A binder for this site on the PepSY domain-containing protein from Thalassospira had to cope with two kinds of chemistry. One part was a greasy stretch with exposed backbone. The other was a sheet where acidic and basic side chains lay among aromatic rings. The binder was a helical miniprotein of 88 residues. All the structures and binding effects here came from computation, and none was measured.

Target sequence: MLKILAAVVALSTYGFLPTLASAEEVSCNAPKDQWQKPEALQTMLEAKGWKVKRIKTEDGCYEVYALDDKGERVETFFDPASLEAVNKKDGD

Starting binder: SNLEEAIRQLILQQVPVWIQQYKEELRKKGQEKPSDAQIYKLFKRIMRLARRIVFNLTADEDNNNAIDEVLDEDFQREIYRRIKEALQ

Structure prediction before any mutation:
């Protein structure tokens, strides 16, 4: 336990943490009456082999924390009406 | 837990780094002072990074409560206070 805490602190001092640029603003504009329930998004993603850990609402979007179908940790935003992933220009 | 508190300290140590990166973004836009709306948007970006850090550093569980436990309301208020203090 103590050695794990020391390792976490040491990693922070060497800049392994994400930069602000990796969290650019994301927004969605679907009208609330067109939103699907978060359970529908979870069901869709789980059908694709994802393990959904948390869905939050942020800036008009669903923000999903999950393990993808390869078991990798992902944070992805979805339009709450279409349930399509929100892509940034650099990520196209 | 001790891990949760260590993660909070890690995030607090990183907040000034993210604020400095934001000041550089403002400088590139030719803007000296952010509006209150811009400060709130920065807070949301920083909280998104904080959530990412917590998620990446915690054990895999079917129900990830660590995000809520580490980033409780008092901690979020402290982060927001630090952002406002640095950018006012």
């Amino acid at each position: 336990m103590l050695k794990i805490l020391a390792a976490v602190v040491a990693l922070s001092t060497y800049g392994f943490l994400p930069t602000l640029a990796s969290a650019e603003e994301v927004s969605c504009n679907a009208p609330k009456d067109q939103w699907q329930k978060p359970e529908a998004l979870q069901t869709m993603l789980e059908a694709k082999g994802w393990k959904v850990k948390r869905i939050k609402t942020e800036d008009g979007c669903y923000e999903v924390y999950a393990l993808d179908d390869k078991g990798e940790r992902v944070e992805t935003f979805f339009d709450p009406a279409s349930l399509e992933a929100v892509n940034k220009k650099d990520g196209d | 837990s001790n891990l949760e508190e260590a993660i909070r300290q890690l995030i607090l140590q990183q907040v000034p780094v993210w604020i400095q990166q934001y000041k550089e973004e403002l400088r590139k836009k030719g803007q000296e002072k952010p509006s209150d709306a811009q400060i709130y948007k920065l807070f949301k970006r920083i909280m998104r990074l904080a959530r990412r850090i917590v998620f990446n550093l915690t054990a895999d569980e079917d129900n990830n409560n660590a995000i809520d436990e580490v980033l409780d309301e008092d901690f979020q208020r402290e982060i927001y206070r630090r952002i406002k203090e640095a950018l006012q």

Each step changed the best design up to that point, which we'll call the template.

## Step 1: Position 67

We began with I to V at position 67, in the binder's third helix, where isoleucine rested against the target's Y65. Predicted affinity fell. Valine lost that ring and only grazed the target's R54, probably because it was too short.

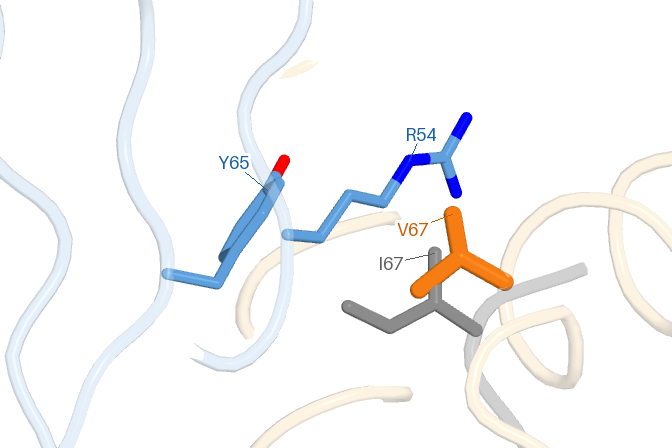
I to V at position 67 beside target R54 and Y65, with the old side chain gray, the new one orange and the target blue. The close-ups each come from a single predicted structure, whose polar contacts are dashed; the text follows the consensus of the predictions, so the two can differ.

## Step 2: Positions 42 and 52

Next came L to F at position 42 and R to E at position 52, both in the second helix. The leucine packed against target L20, while the arginine hydrogen-bonded to target S22 and formed a salt bridge with E75. The pair was predicted to impair binding. Phenylalanine still met L20, but glutamate lost the polar links and put negative charge near E75. Repulsion was a plausible cause, though neither change was tried alone.

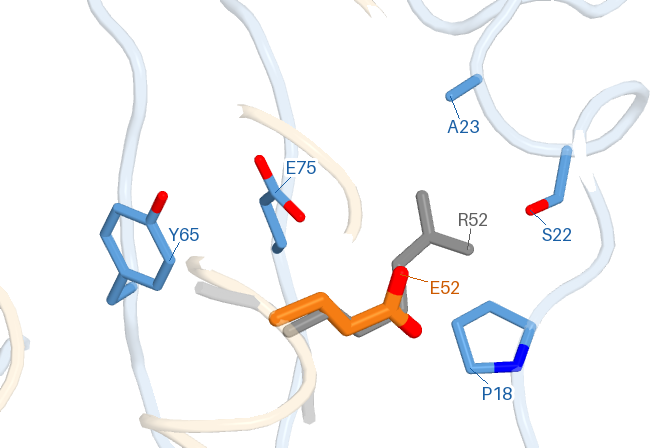
R to E at position 52, with target P18, S22 and E75.

## Step 3: Positions 60 and 62

In the loop after the second helix, this step made D to K at position 60 and D to G at position 62. D60 had a salt bridge to target R73, and D62 brushed target K53. The modelled interaction got stronger, and both changes entered the template.

Lysine packed against R73 despite their like charges, and glycine stayed at the fringe of K53. Giving up a salt bridge hardly explained a gain. Perhaps lysine's long carbon chain fitted well, or glycine eased the turn, but their contributions could not be separated.

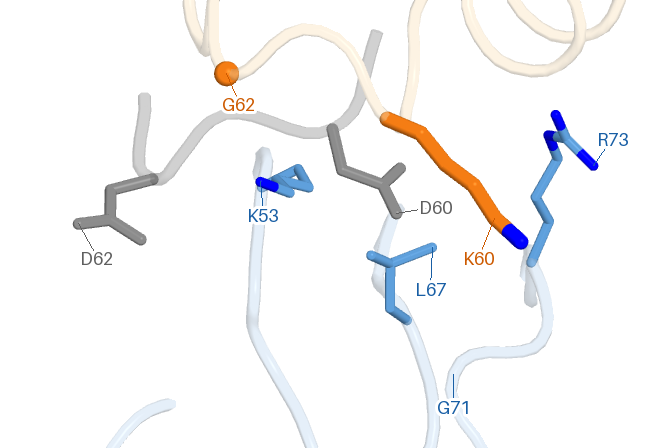
D to K at position 60 and D to G at position 62, with target K53, L67, G71 and R73.

## Step 4: Positions 51 and 61

Here the changes were R to Y at position 51 and E to W at position 61. The binder's R51 bridged to target E58 and E63, hydrogen-bonded to Y65, and lay against Y65 and K56. Its E61 touched target I4. Predicted affinity dropped sharply. Tyrosine kept the packing without the polar bonds, tryptophan found no lasting partner, and binder I67 came off Y65. Losing a positive charge beside the glutamates was a likely contributor.

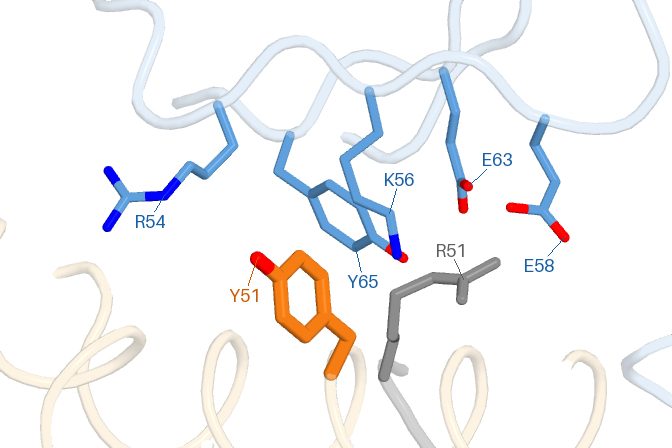
R to Y at position 51, with target K56, E58, E63 and Y65.

## Step 5: Positions 10 and 67

L to K at position 10 was paired with I to T at position 67. The leucine, in the first helix, lay against target V8 and L17, and the isoleucine against Y65. By the model, this design was far less likely to bind. Lysine kept only L17, and threonine, like valine earlier, left Y65 and skimmed R54. Both changes put polar groups into greasy contacts, so either could have been costly.

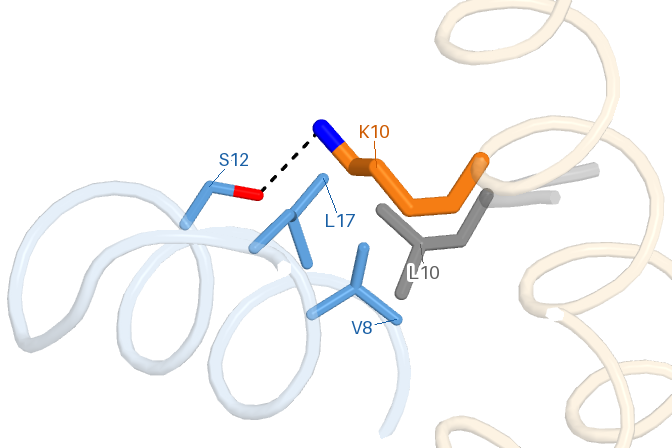
L to K at position 10, with target V8, S12 and L17.

## Step 6: Positions 3 and 55

Then came L to R at position 3 and F to L at position 55. Binder L3 touched target I4, while F55 nestled among target K53, Y65, A66 and R73. The modelled interaction became much weaker. The binder shifted, its new arginine had no stable contact, and the new leucine scarcely reached R73. Salt bridges from binder R51 to E58 and from R52 to E75 also went. Leucine may have underfilled the ring's space, although the change at position 3 clouded that reading.

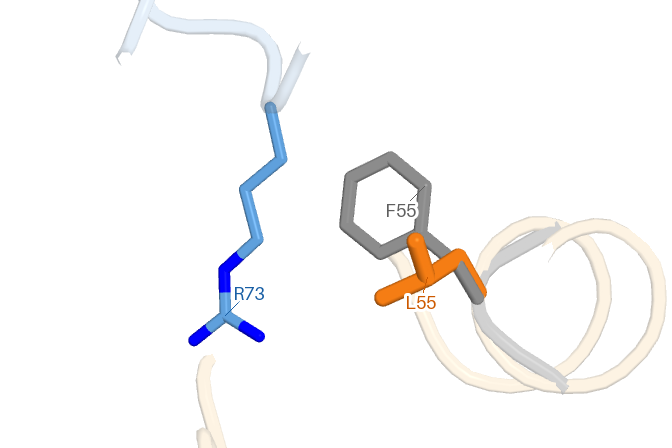
F to L at position 55 near target R73, with the old binder overlaid on the new pose.

## Step 7: Positions 45 and 51

This step combined R to V at position 45 with R to Q at position 51. Binder R45 lay along target L20 and A23 and hydrogen-bonded to their backbone, while R51 engaged E58, E63, K56 and Y65. The combination was expected to hurt badly. Both new side chains made only glancing contact, and binder R52 lost its bond to the backbone of S22. Neither replacement had arginine's reach or charge, which probably mattered.

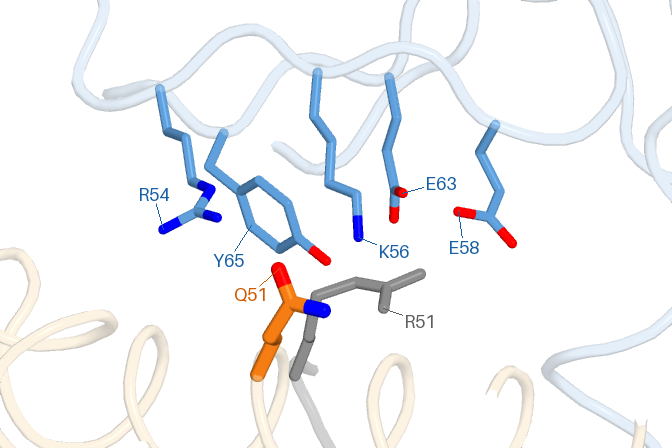
R to Q at position 51, with target K56, E58, E63 and Y65.

## Step 8: Position 59

A to V at position 59 enlarged a loop residue that sat against target R73. Predicted affinity stayed about level, and the template kept alanine. Valine also reached target K53 and L67, and salt bridges formed elsewhere, yet the added contacts brought no evident benefit.

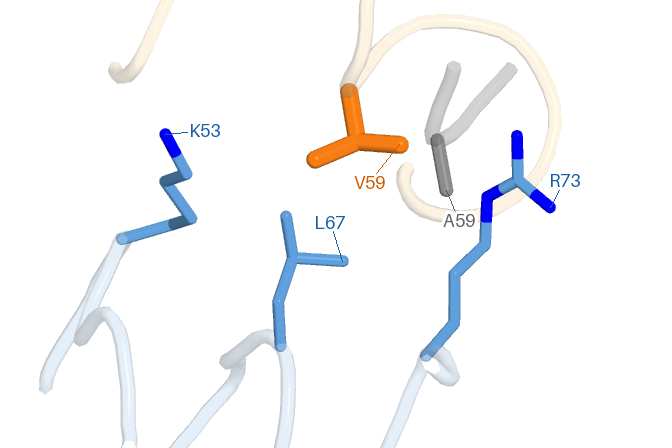
A to V at position 59, with target K53, L67 and R73.

## Step 9: Position 45

R to F at position 45 replaced, on its own, the arginine bonded to the backbone of target L20 and A23. It was predicted to impair binding severely. The pose moved, phenylalanine settled against target F16 and T19, and the binder's first helix lost its hold on L17 and P18. A ring could not donate those hydrogen bonds, which may have held this stretch in place.

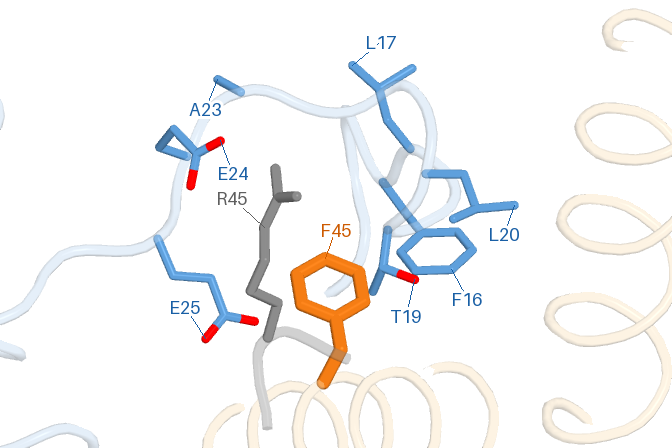
R to F at position 45, with target F16, T19, L20 and A23.

## Step 10: Position 55

F to Y at position 55 added a hydroxyl to the ring lying among target K53, Y65, A66 and R73. The modelled interaction weakened. Tyrosine kept most of the packing and traded its contact with A66 for a hydrogen bond to that residue's backbone. The bond may not have repaid the cost of taking the hydroxyl out of water.

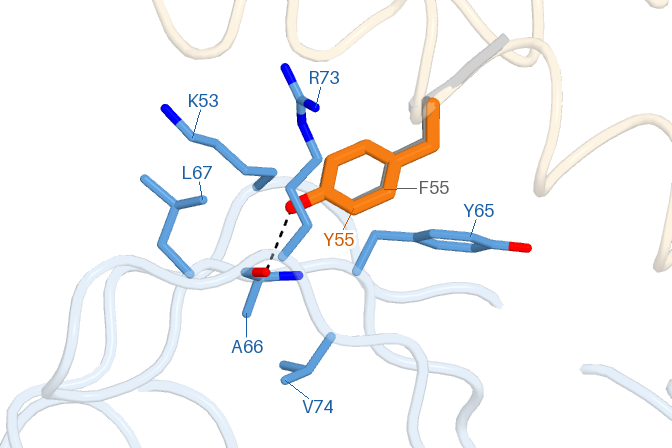
F to Y at position 55, with target K53, Y65, A66 and R73.

## Step 11: Position 45

With R to I at position 45, a branched hydrocarbon replaced the arginine that gripped target L20 and A23. Binding became less likely, by the model. Isoleucine only skimmed L20, A23 and E25, and binder R52 again lost its backbone bond to S22. Like valine and phenylalanine, it had no side-chain donor for the target's backbone, the likely shared shortcoming.

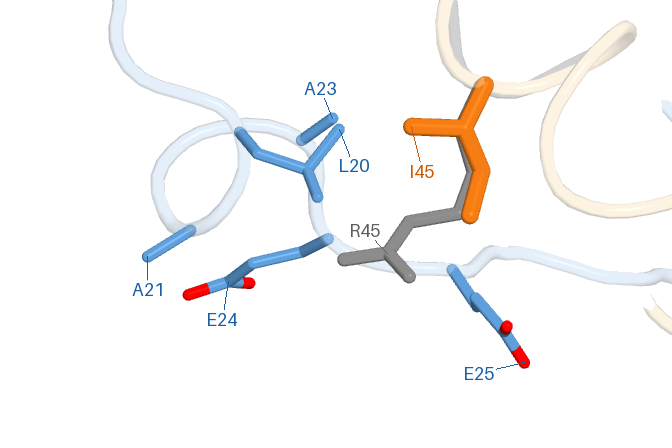
R to I at position 45, with target L20, A23 and E25.

## Step 12: Position 56

N to F at position 56 altered a residue that touched target R73 and bonded to it through the binder's backbone. This was expected neither to help nor to hurt appreciably, so asparagine stayed. Phenylalanine added packing on target L11 and F16. The hydrogen bond survived, presumably because it needed no particular side chain.

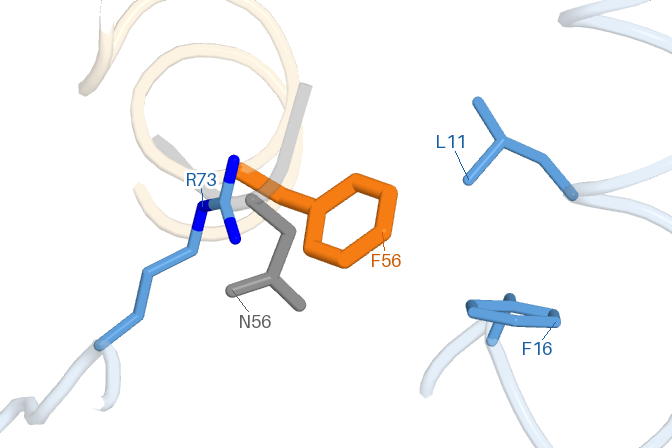
N to F at position 56, with target L11, F16 and R73.

## Step 13: Position 67

I to M at position 67 returned to the binder residue resting on target Y65. Predicted affinity rose, and methionine joined the template. It packed on the same tyrosine, so the contacts alone did not explain the gain. A longer, flexible side chain with a polarizable sulfur may have suited the ring, whereas the shorter valine and threonine had lost touch with it.

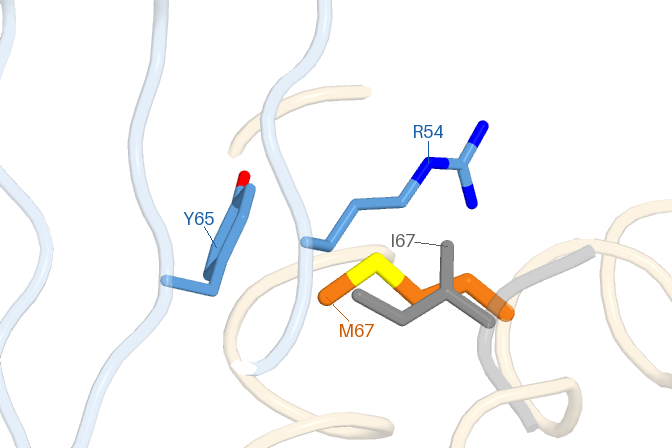
I to M at position 67, with target R54 and Y65.

## Step 14: Positions 53 and 57

I to L at position 53 came with L to H at position 57. The isoleucine packed against target L17 and P18, and the leucine just brushed target L11. The modelled interaction was about as strong as before, and neither change was kept. The new leucine retained only P18, histidine leaned on L11, and binder K60 lost contact with G71 and R73. Gains and losses may have cancelled.

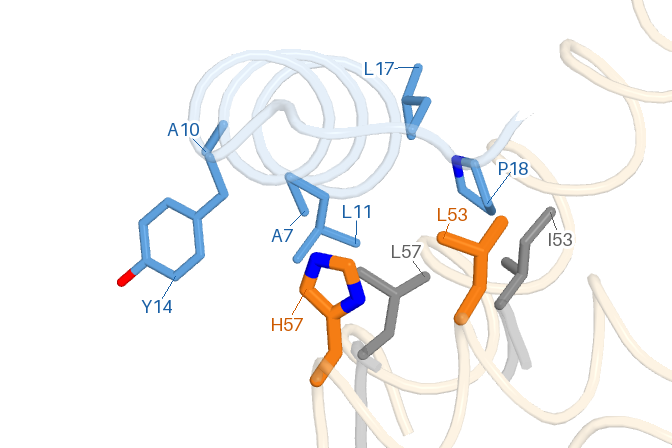
I to L at position 53 and L to H at position 57, with target L11, L17 and P18.

## Step 15: Position 23

K to I at position 23 affected a first-helix residue with no persistent target contact. Predicted affinity was essentially unchanged, and lysine remained. Isoleucine made no lasting contact either, as expected away from the interface.

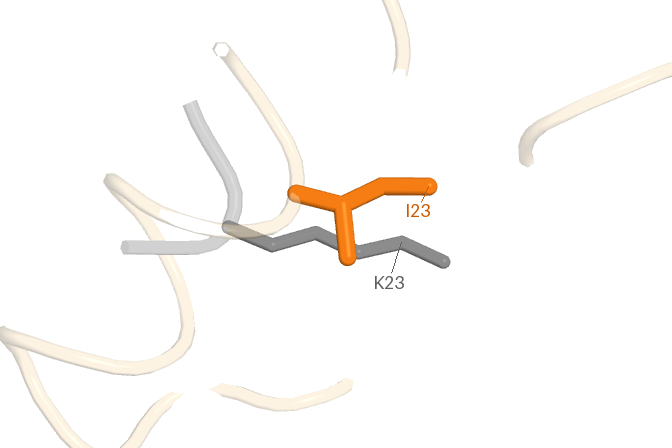
K to I at position 23, with no target residue near enough to draw.

## Step 16: Position 55

F to Y at position 55 was tried on the template carrying M67, where phenylalanine still met target K53, Y65, A66 and R73. The change was predicted to impair binding. Tyrosine again bonded to the backbone of A66, while binder K60 lost its contacts with target L67 and G71. The repeat supported the idea that this niche preferred a nonpolar ring.

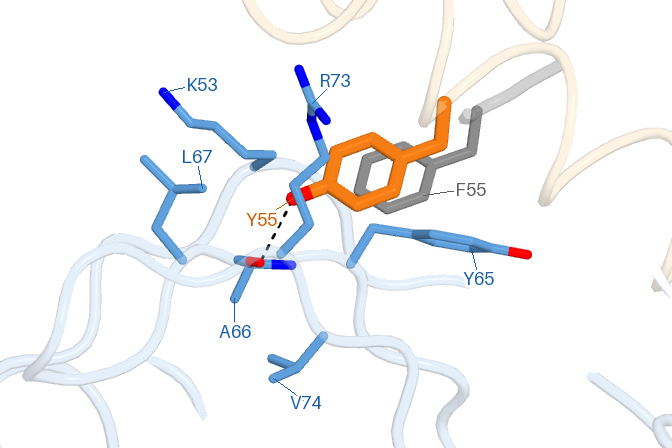
F to Y at position 55, with target K53, Y65, A66 and R73.

## What the target asked for

The best design overall came from step 13. It carried D to K at position 60, D to G at position 62 and I to M at position 67. It had a confidently modelled interface and higher predicted affinity than the start.

Final binder: SNLEEAIRQLILQQVPVWIQQYKEELRKKGQEKPSDAQIYKLFKRIMRLARRIVFNLTAKEGNNNAMDEVLDEDFQREIYRRIKEALQ

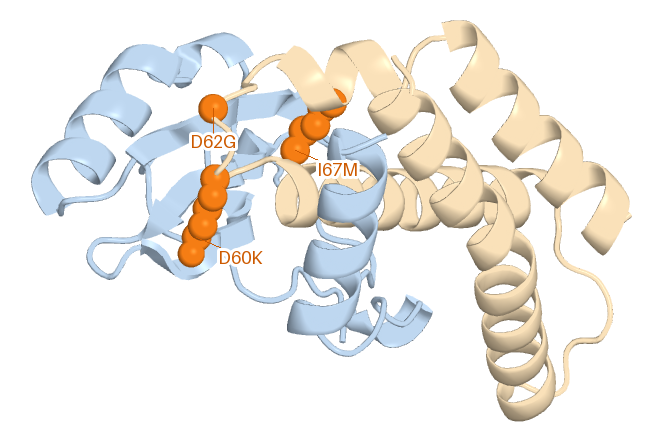
The final complex, with the target pale blue, the binder pale orange and the side chains that differ from the start as orange spheres.

In the models, binder L10, W18, Y22, L42, L49 and I53 covered the target's greasy stretch from L17 to L20, while arginines along the second helix met its backbone and acidic groups. The predictions favored arginine at position 45 for backbone hydrogen bonds, phenylalanine at 55 for nonpolar packing on the sheet, and methionine at 67 against target Y65. They also favored K60 with G62 as a pair. Keeping R51 and R52 near the target's glutamates looked preferable too, though that evidence came only from paired changes.

The predictions argued against hydrophobic replacements at position 45, a hydroxyl on the ring at 55 and shorter side chains at 67. Extra bulk at 56 or 59 added contacts without a clear predicted gain.